Client: The target is an ABM domain-containing protein.

Target sequence: MILVVFEAVPTEIGRQTYLEHAAMLGPRLDGVDGFVSVERYENLARPGHLLSLSTWQDMAAVDAWRRDDGHRMAQAVGRSGVFADYRLRIATTLRDYGLNRRAEAPADAL

Starting nanobody, with both chains numbered sequentially: QVQLQESGGGLVQAGGSLTLSCAVSGLISDILGIGWFRQAPGKEREFVAAIFMSSGSTYYTDSVKGRFTISRDNAKNTVFLQMNSLKPEDTAVYYCAAQRLNNFYNIRSEKGYDYWGQGTQVTVSS

Backbone model:
Amino acid sequence: MILVVFEAVPTEIGRQTYLEHAAMLGPRLDGVDGFVSVERYENLARPGHLLSLSTWQDMAAVDAWRRDDGHRMAQAVGRSGVFADYRLRIATTLRDYGLNRRAEAPADAL
Amino acid sequence: QVQLQESGGGLVQAGGSLTLSCAVSGLISDILGIGWFRQAPGKEREFVAAIFMSSGSTYYTDSVKGRFTISRDNAKNTVFLQMNSLKPEDTAVYYCAAQRLNNFYNIRSEKGYDYWGQGTQVTVSS
């Protein structure tokens, strides 16, 4: 499993364009091979600092989507930067467990 | 604060047309998009269509594609749902709803909408 962590600070001008693009992300990703999930968050201590967390089966799917999604965002904005700042991290999962998903939980995990 | 008022519902024959209006007032600058939902008797409320306030981009559920058109006037305070080729299964209470900029649920989910109108009845007779 591949995690894509995208941290973004949209510009004031680009904020609504970015948020409209983000609201369509789930519907656009339905049925895409290698896509698993996407969730979006806002930093509670820093309003306007956003995080997108997506889960993918492999890097080929991530690379194909990243190129397509970047192209769509550039078309939506056209002539101005959407972001004042951003950071993207691509990672592999070492353990995946939760309250009810226990197979990979360490023996001392709650 | 955002307020939504639906109008234009009524009784129409199958194959007919009807236009619903959603008047939007209050803090409109906080709104990402406007959606239409419907609830038939004994059914859960379902997504119909949505329009984004800045781009004007639209999205439709499959059962209404090609028959329904969502639009917004240039005054930016009214959203319309043009319903053509109406069928008895389109009979429902239709709600307009508004998604805030900071609501991160997808546009098809009821959880994505922070403000709701009271609904308008559409009845399609055979």
């Amino acid at each position: 499993m591949i995690l894509v962590v995208f941290e973004a600070v949209p510009t004031e001008i680009g904020r609504q364009t970015y948020l409209e693009h983000a609201a369509m992300l789930g519907p656009r990703l339905d049925g895409v091979d290698g896509f698993v999930s996407v969730e979006r968050y806002e930093n509670l201590a820093r309003p306007g600092h956003l995080l997108s967390l997506s889960t993918w089966q492999d890097m080929a799917a991530v690379d194909a989507w990243r190129r397509d999604d970047g192209h769509r965002m550039a078309q939506a904005v056209g002539r101005s930067g959407v972001f004042a700042d951003y950071r993207l991290r691509i990672a592999t999962t070492l353990r995946d467990y939760g309250l009810n998903r226990r197979a990979e939980a360490p023996a001392d995990a709650l | 604060q955002v307020q939504l008022q639906e109008s234009g519902g009524g009784l129409v024959q199958a194959g007919g047309s009807l236009t619903l209006s959603c008047a939007v007032s209050g803090l409109i600058s906080d709104i990402l998009g406007i959606g239409w939902f419907r609830q038939a008797p004994g059914k859960e409320r379902e997504f119909v269509a949505a329009i984004f306030m800045s781009s004007g981009s639209t999205y439709y559920t499959d059962s209404v594609k090609g028959r329904f058109t969502i639009s917004r006037d240039n005054a930016k305070n009214t959203v319309f749902l043009q319903m053509n080729s109406l069928k008895p299964e389109d009979t429902a209470v239709y709600y307009c709803a508004a998604q805030r900029l900071n609501n991160f649920y997808n546009i098809r989910s009821e959880k994505g909408y922070d403000y709701w109108g009271q609904g308008t009845q559409v009845t399609v007779s055979s």

Consultant: The structures and binding effects I describe are all predictions, not measurements.

Client: Is the variant with tryptophan in place of the nanobody's Asn106 worth synthesizing for tighter binding?

Consultant: No, it is predicted to bind worse. Asn106, in CDR3, only grazes the target's Ala23 and Pro27. With tryptophan the nanobody has no reliable placement, so the contacts don't explain the loss.

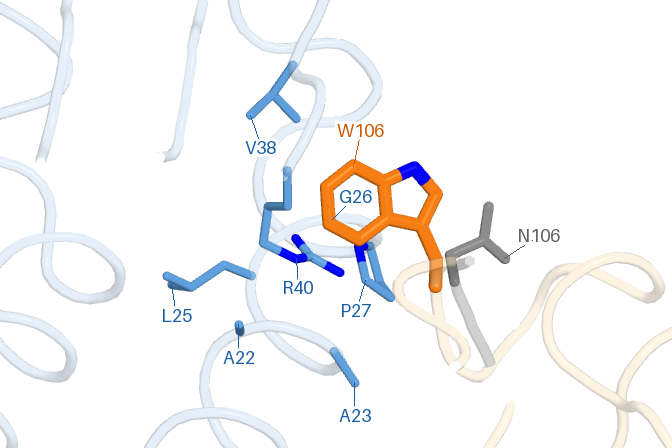
Tryptophan (orange, new) in place of Asn106 (gray, old), with target residues including Ala23, Pro27 and Val38 in blue. Throughout, dashed lines are the polar contacts of just the one model drawn; the description keeps to bonds found in a majority of the models.

Client: Is binding preserved with tyrosine in place of Leu32?

Consultant: No, predicted binding is reduced. Leu32, in CDR1, rests against Leu19 and Glu20 on a target helix, and the variant finds no convincing fit. The larger ring may crowd that spot.

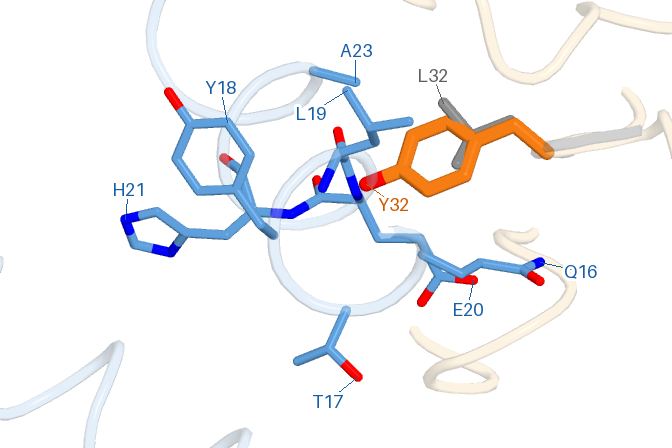
Tyrosine in place of Leu32, overlaid on the parent's pose near target Leu19, Glu20 and Ala23.

Client: Which direction does affinity move with proline in place of Gln99?

Consultant: It is predicted to stay put. Gln99, in CDR3, just brushes target Ala23, and proline makes no lasting contact. Nearby, binder Phe104 and Tyr105 gain packing against target Ala23 and Val38 respectively, and binder Asn106 hydrogen-bonds to target Asp30. Some packing against target Gln16, Met24 and Arg40 is lost, so the changes may cancel. The parent sequence is still the starting one.

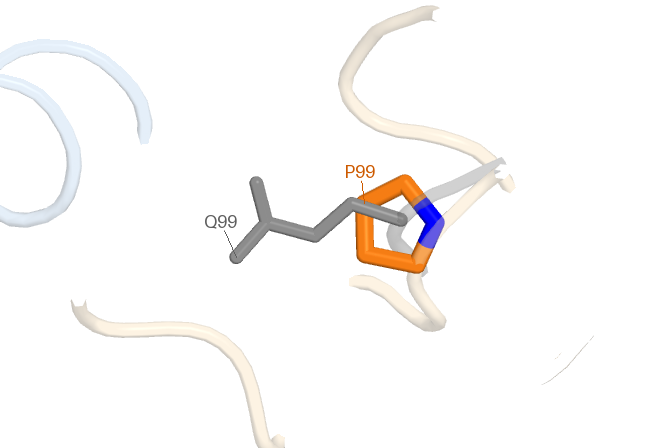
Proline in place of Gln99, with the parent overlaid on the variant's pose and no target residue close enough to draw.

Client: Is glutamate in place of Leu32, with phenylalanine in place of Tyr59, worth making?

Consultant: No, I expect weaker binding. Tyr59, in CDR2, lies against target Met24 and Pro27, and the variant yields no dependable complex. Glutamate at 32 would put a negative charge beside target Glu20, a plausible penalty, though neither mutation is isolated.

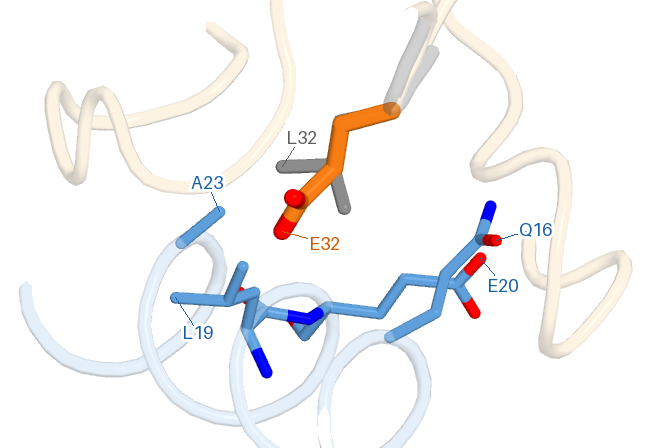
Glutamate in place of Leu32, overlaid on the parent's pose near target Leu19 and Glu20.

Client: Does binding survive tyrosine in place of both Leu32 and Asn102?

Consultant: It is predicted to weaken. Asn102, in CDR3, hydrogen-bonds to target Arg15, while the variant's contacts are uncertain. Tyrosine at 32 is already unfavorable alone, and the second tyrosine doesn't rescue it.

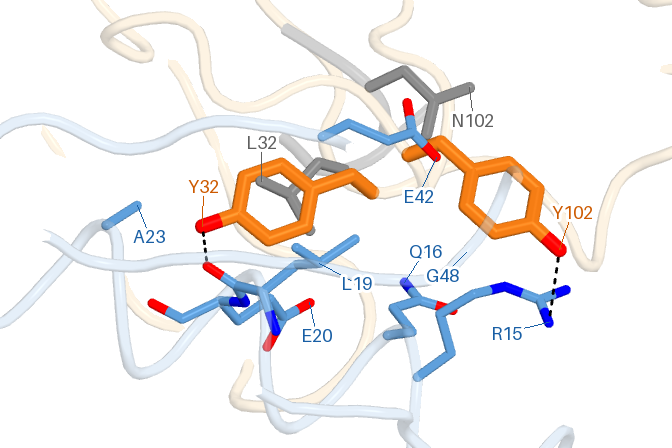
Tyrosines in place of Leu32 and Asn102, with target Arg15, Leu19, Glu20 and Glu42.

Client: Where does affinity go with phenylalanine in place of both Leu32 and Leu101?

Consultant: Downward, in the predictions. Both leucines touch target Leu19, and Leu101, in CDR3, also meets target Gln16. No clear binding arrangement emerges with the rings, which suggests that hydrophobicity alone is not enough and shape matters.

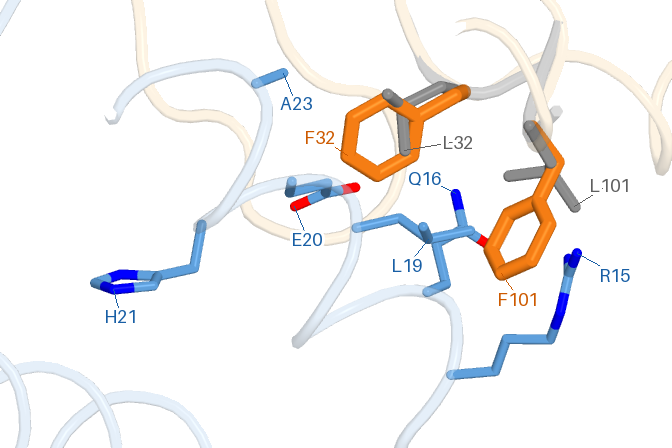
Phenylalanines in place of Leu32 and Leu101, overlaid on the parent's pose near target Gln16, Leu19 and Glu20.

Client: Should I synthesize lysine in place of Leu101 with glycine in place of Arg108?

Consultant: Probably not; predicted binding looks unchanged. Lysine gives up target Leu19 but still lies against target Gln16 and adds a hydrogen bond to it. Glycine, further along CDR3, loses the arginine's packing against target Pro27 and its salt bridge to target Asp30. Either that bridge contributes little or the lysine compensates. Neither mutation is kept.

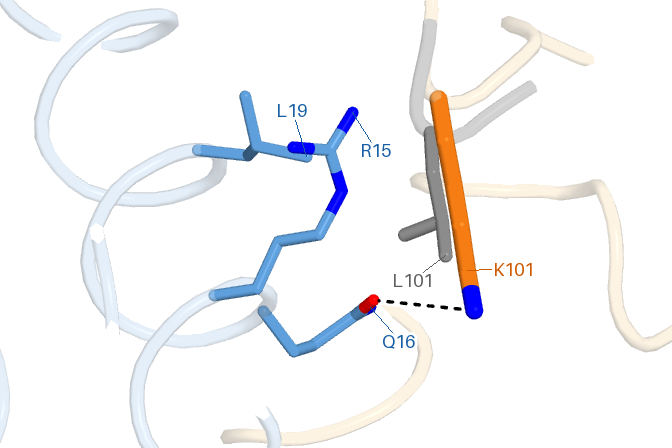
Lysine in place of Leu101, with target Arg15, Gln16 and Leu19.

Client: Is binding preserved with arginine in place of Leu32?

Consultant: No, computed binding drops. A positive charge might seem a good partner for target Glu20, but the variant has no trustworthy placement. The leucine's compact, nonpolar contact with target Leu19 and Glu20 probably matters more than a possible charge pair.

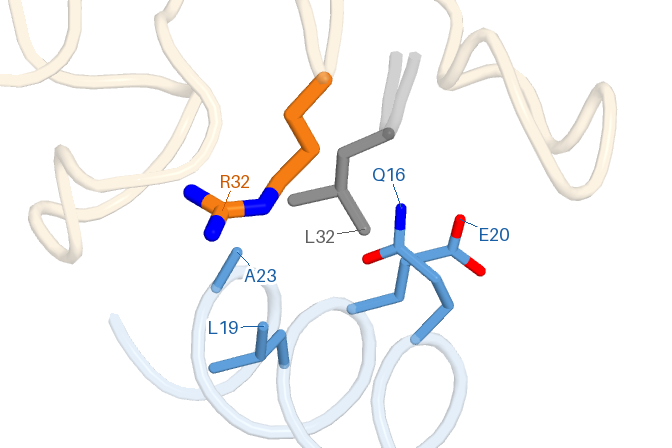
Arginine in place of Leu32, with target Gln16, Leu19, Glu20 and Ala23.

Client: Which way does affinity move with leucine in place of Tyr59?

Consultant: Essentially nowhere, as modelled. Leucine covers target Met24 and Pro27 as tyrosine does, so this nonpolar patch apparently doesn't require an aromatic ring. The parent sequence keeps tyrosine.

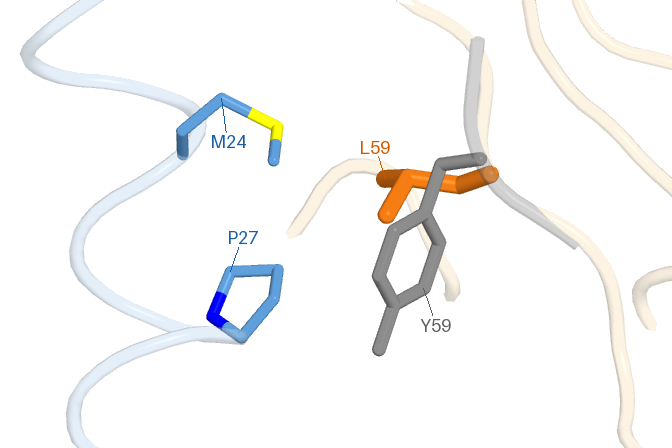
Leucine in place of Tyr59, with target Met24 and Pro27.

Client: Is isoleucine in place of Phe52, with tryptophan in place of Leu101, worth synthesizing?

Consultant: No, it is expected to bind worse. Phe52, in CDR2, spans target Glu20, Ala23 and Met24, and the variant doesn't settle into a credible complex. Isoleucine may cover that helix face less well, or tryptophan may crowd target Gln16 and Leu19.

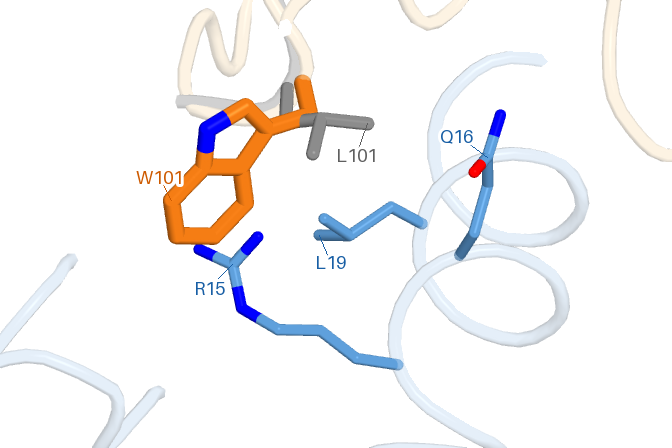
Tryptophan in place of Leu101, overlaid on the parent's pose near target Arg15, Gln16 and Leu19.

Client: Does binding hold with tryptophan in place of Met53 and leucine in place of Ile107?

Consultant: No, it is predicted to fall. Met53, in CDR2, only skims target Gln16 and Glu20, while Ile107, in CDR3, sits against target Met24. The variant's position is unresolved, and either the added bulk or the shifted branching could be responsible.

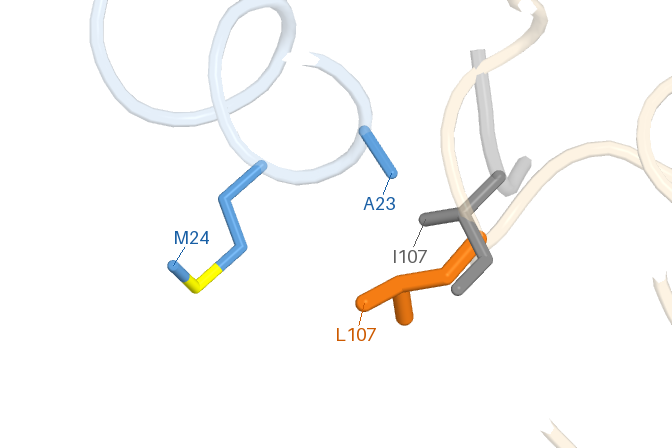
Leucine in place of Ile107, with target Ala23 and Met24.

Client: How does affinity move with tyrosine in place of Ile31 and asparagine in place of Leu32?

Consultant: Predicted affinity moves downward. Ile31, in CDR1, has only marginal contact with target Gln16, and no dependable contacts emerge for the variant. A polar asparagine may be a poor substitute for leucine against target Leu19, although the tyrosine could contribute too.

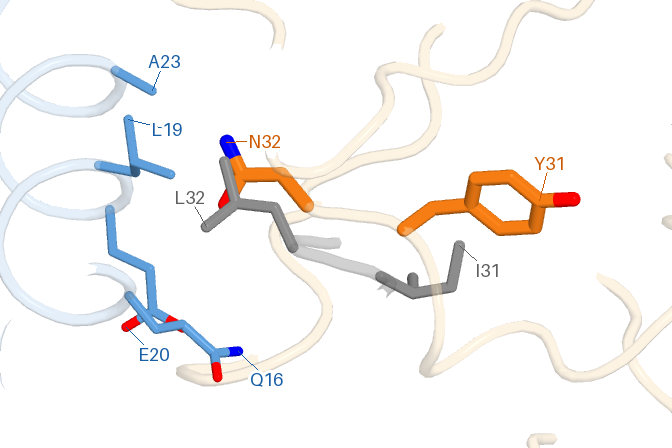
Tyrosine in place of Ile31 and asparagine in place of Leu32, with target Gln16, Leu19 and Glu20.

Client: Would you make tyrosine in place of Ser55 with histidine in place of Asn102?

Consultant: No, the prediction is weaker binding. Ser55, in CDR2, hydrogen-bonds to target Glu20 through both backbone and side chain, and Asn102 bonds to target Arg15. The variant can't be placed with confidence. Larger rings may disrupt these short polar links.

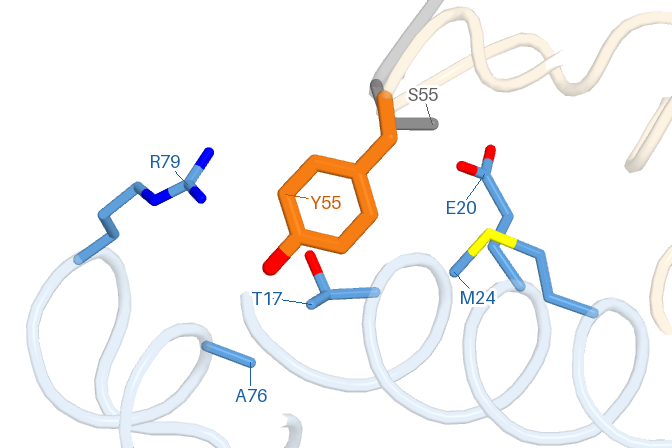
Tyrosine in place of Ser55, with target Thr17, Glu20 and Met24.

Client: Is binding preserved with leucine in place of Ser54?

Consultant: Preserved and improved, according to the predictions. Ser54, in CDR2, touches target Gln16 and hydrogen-bonds through its backbone to target Glu20. Leucine keeps both contacts and also reaches target Thr17, so the gain plausibly comes from burying more surface. This variant becomes the parent sequence.

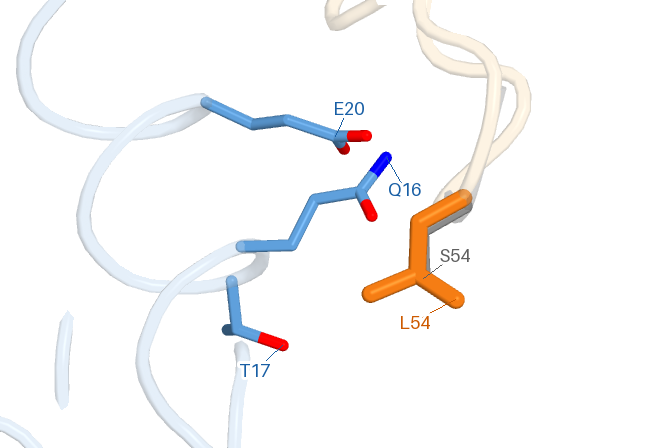
Leucine in place of Ser54, with target Gln16, Thr17 and Glu20.

Client: Which direction does affinity move with leucine in place of Phe104 and valine in place of Ile107?

Consultant: Upward, as computed. Like phenylalanine, Leu104 in CDR3 nestles against Arg40, Tyr41, Glu42 and Leu50 on the target's strands, with a backbone hydrogen bond to Arg40. Ile107 touches target Ala23 and Pro27 in this parent, whereas valine meets target Met24 and forms a backbone-to-backbone hydrogen bond with Ala23. Binder Asn106 also gains contact with target Pro27, while binder Leu101 loses target Leu19. Smaller side chains may let the loop sit closer, but neither mutation can be credited alone. Both join Leu54 in the parent sequence.

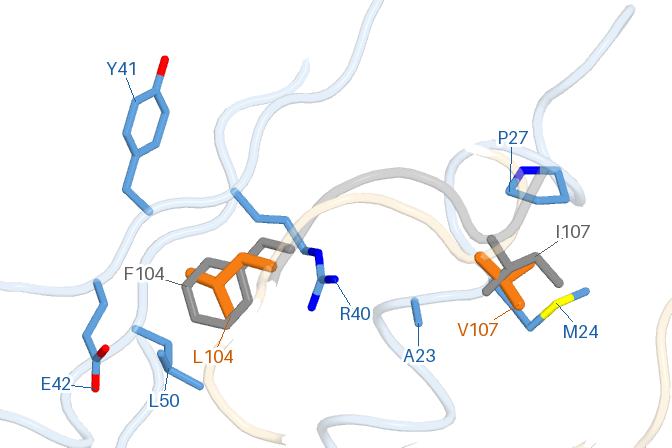
Leucine in place of Phe104 and valine in place of Ile107, with target Ala23, Met24, Arg40, Tyr41 and Leu50.

Client: Is tryptophan in place of Asn106, with isoleucine in place of Arg108, worth synthesizing?

Consultant: Yes, likely worth it, as predicted binding improves. Asn106 touches only target Pro27, whereas tryptophan stretches from the target's helical Ala23, Leu25, Gly26 and Pro27 to its strand residues Val38 and Arg40. Isoleucine keeps the arginine's contact with Pro27 but forfeits the salt bridge to target Asp30. Tryptophan alone is unfavorable in the starting sequence, so its fit here probably depends on Ile108, the earlier accepted mutations, or both. Both mutations are kept.

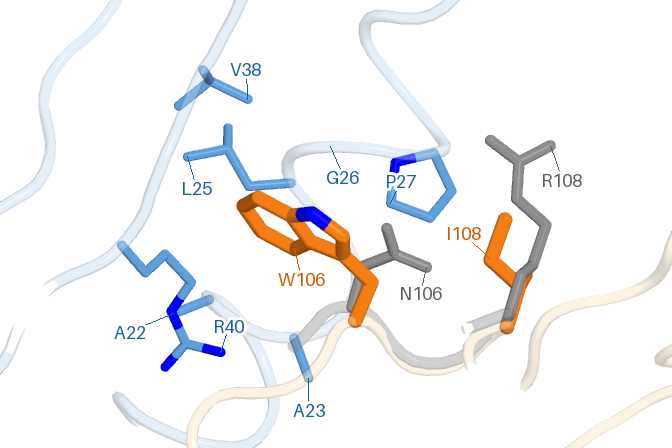
Tryptophan in place of Asn106 and isoleucine in place of Arg108, with target Ala23, Pro27, Val38 and Arg40.

Client: Which design is best overall?

Consultant: The one carrying Leu54, Leu104, Trp106, Val107 and Ile108. It is predicted to bind far better than the start, with a confidently modelled interface.

Its sequence: QVQLQESGGGLVQAGGSLTLSCAVSGLISDILGIGWFRQAPGKEREFVAAIFMLSGSTYYTDSVKGRFTISRDNAKNTVFLQMNSLKPEDTAVYYCAAQRLNNLYWVISEKGYDYWGQGTQVTVSS

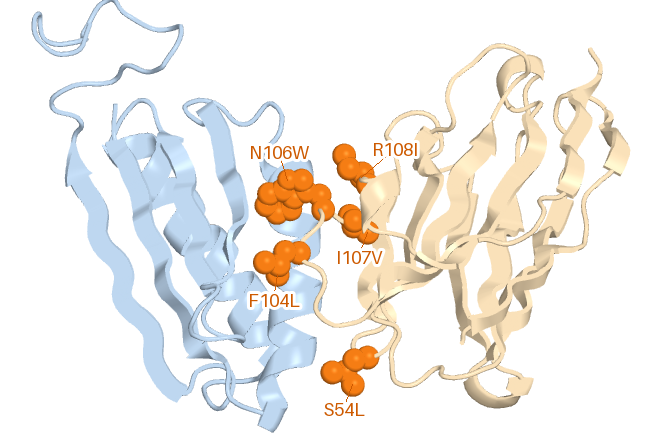
The whole final complex, with the target pale blue, the binder pale orange and side chains that differ from the start as orange spheres.

Client: What does this target want from a binder?

Consultant: The predictions favor nonpolar coverage of its helical surface and adjoining strands, supported by hydrogen bonds. On the helix, that means binder Leu32 against target Leu19 and Glu20, Phe52 over target Ala23 and Met24, and Leu54 beside target Gln16. Either tyrosine or leucine serves at binder position 59. The small, polar Ser55 and Asn102 bond to target Glu20 and Arg15, though they and Phe52 are only changed alongside other mutations.

In CDR3, the favored combination is leucine at 104 on the strands, tryptophan at 106 bridging helix and strand, compact valine at 107, and isoleucine at 108 against target Pro27. The salt bridge to target Asp30 appears dispensable.

The predictions argue against aromatic, charged or polar replacements for binder Leu32, and against adding Trp106 without its accompanying mutations. More tentatively, they disfavor rings at binder positions 53, 55, 101 and 102, which appear only in paired mutations.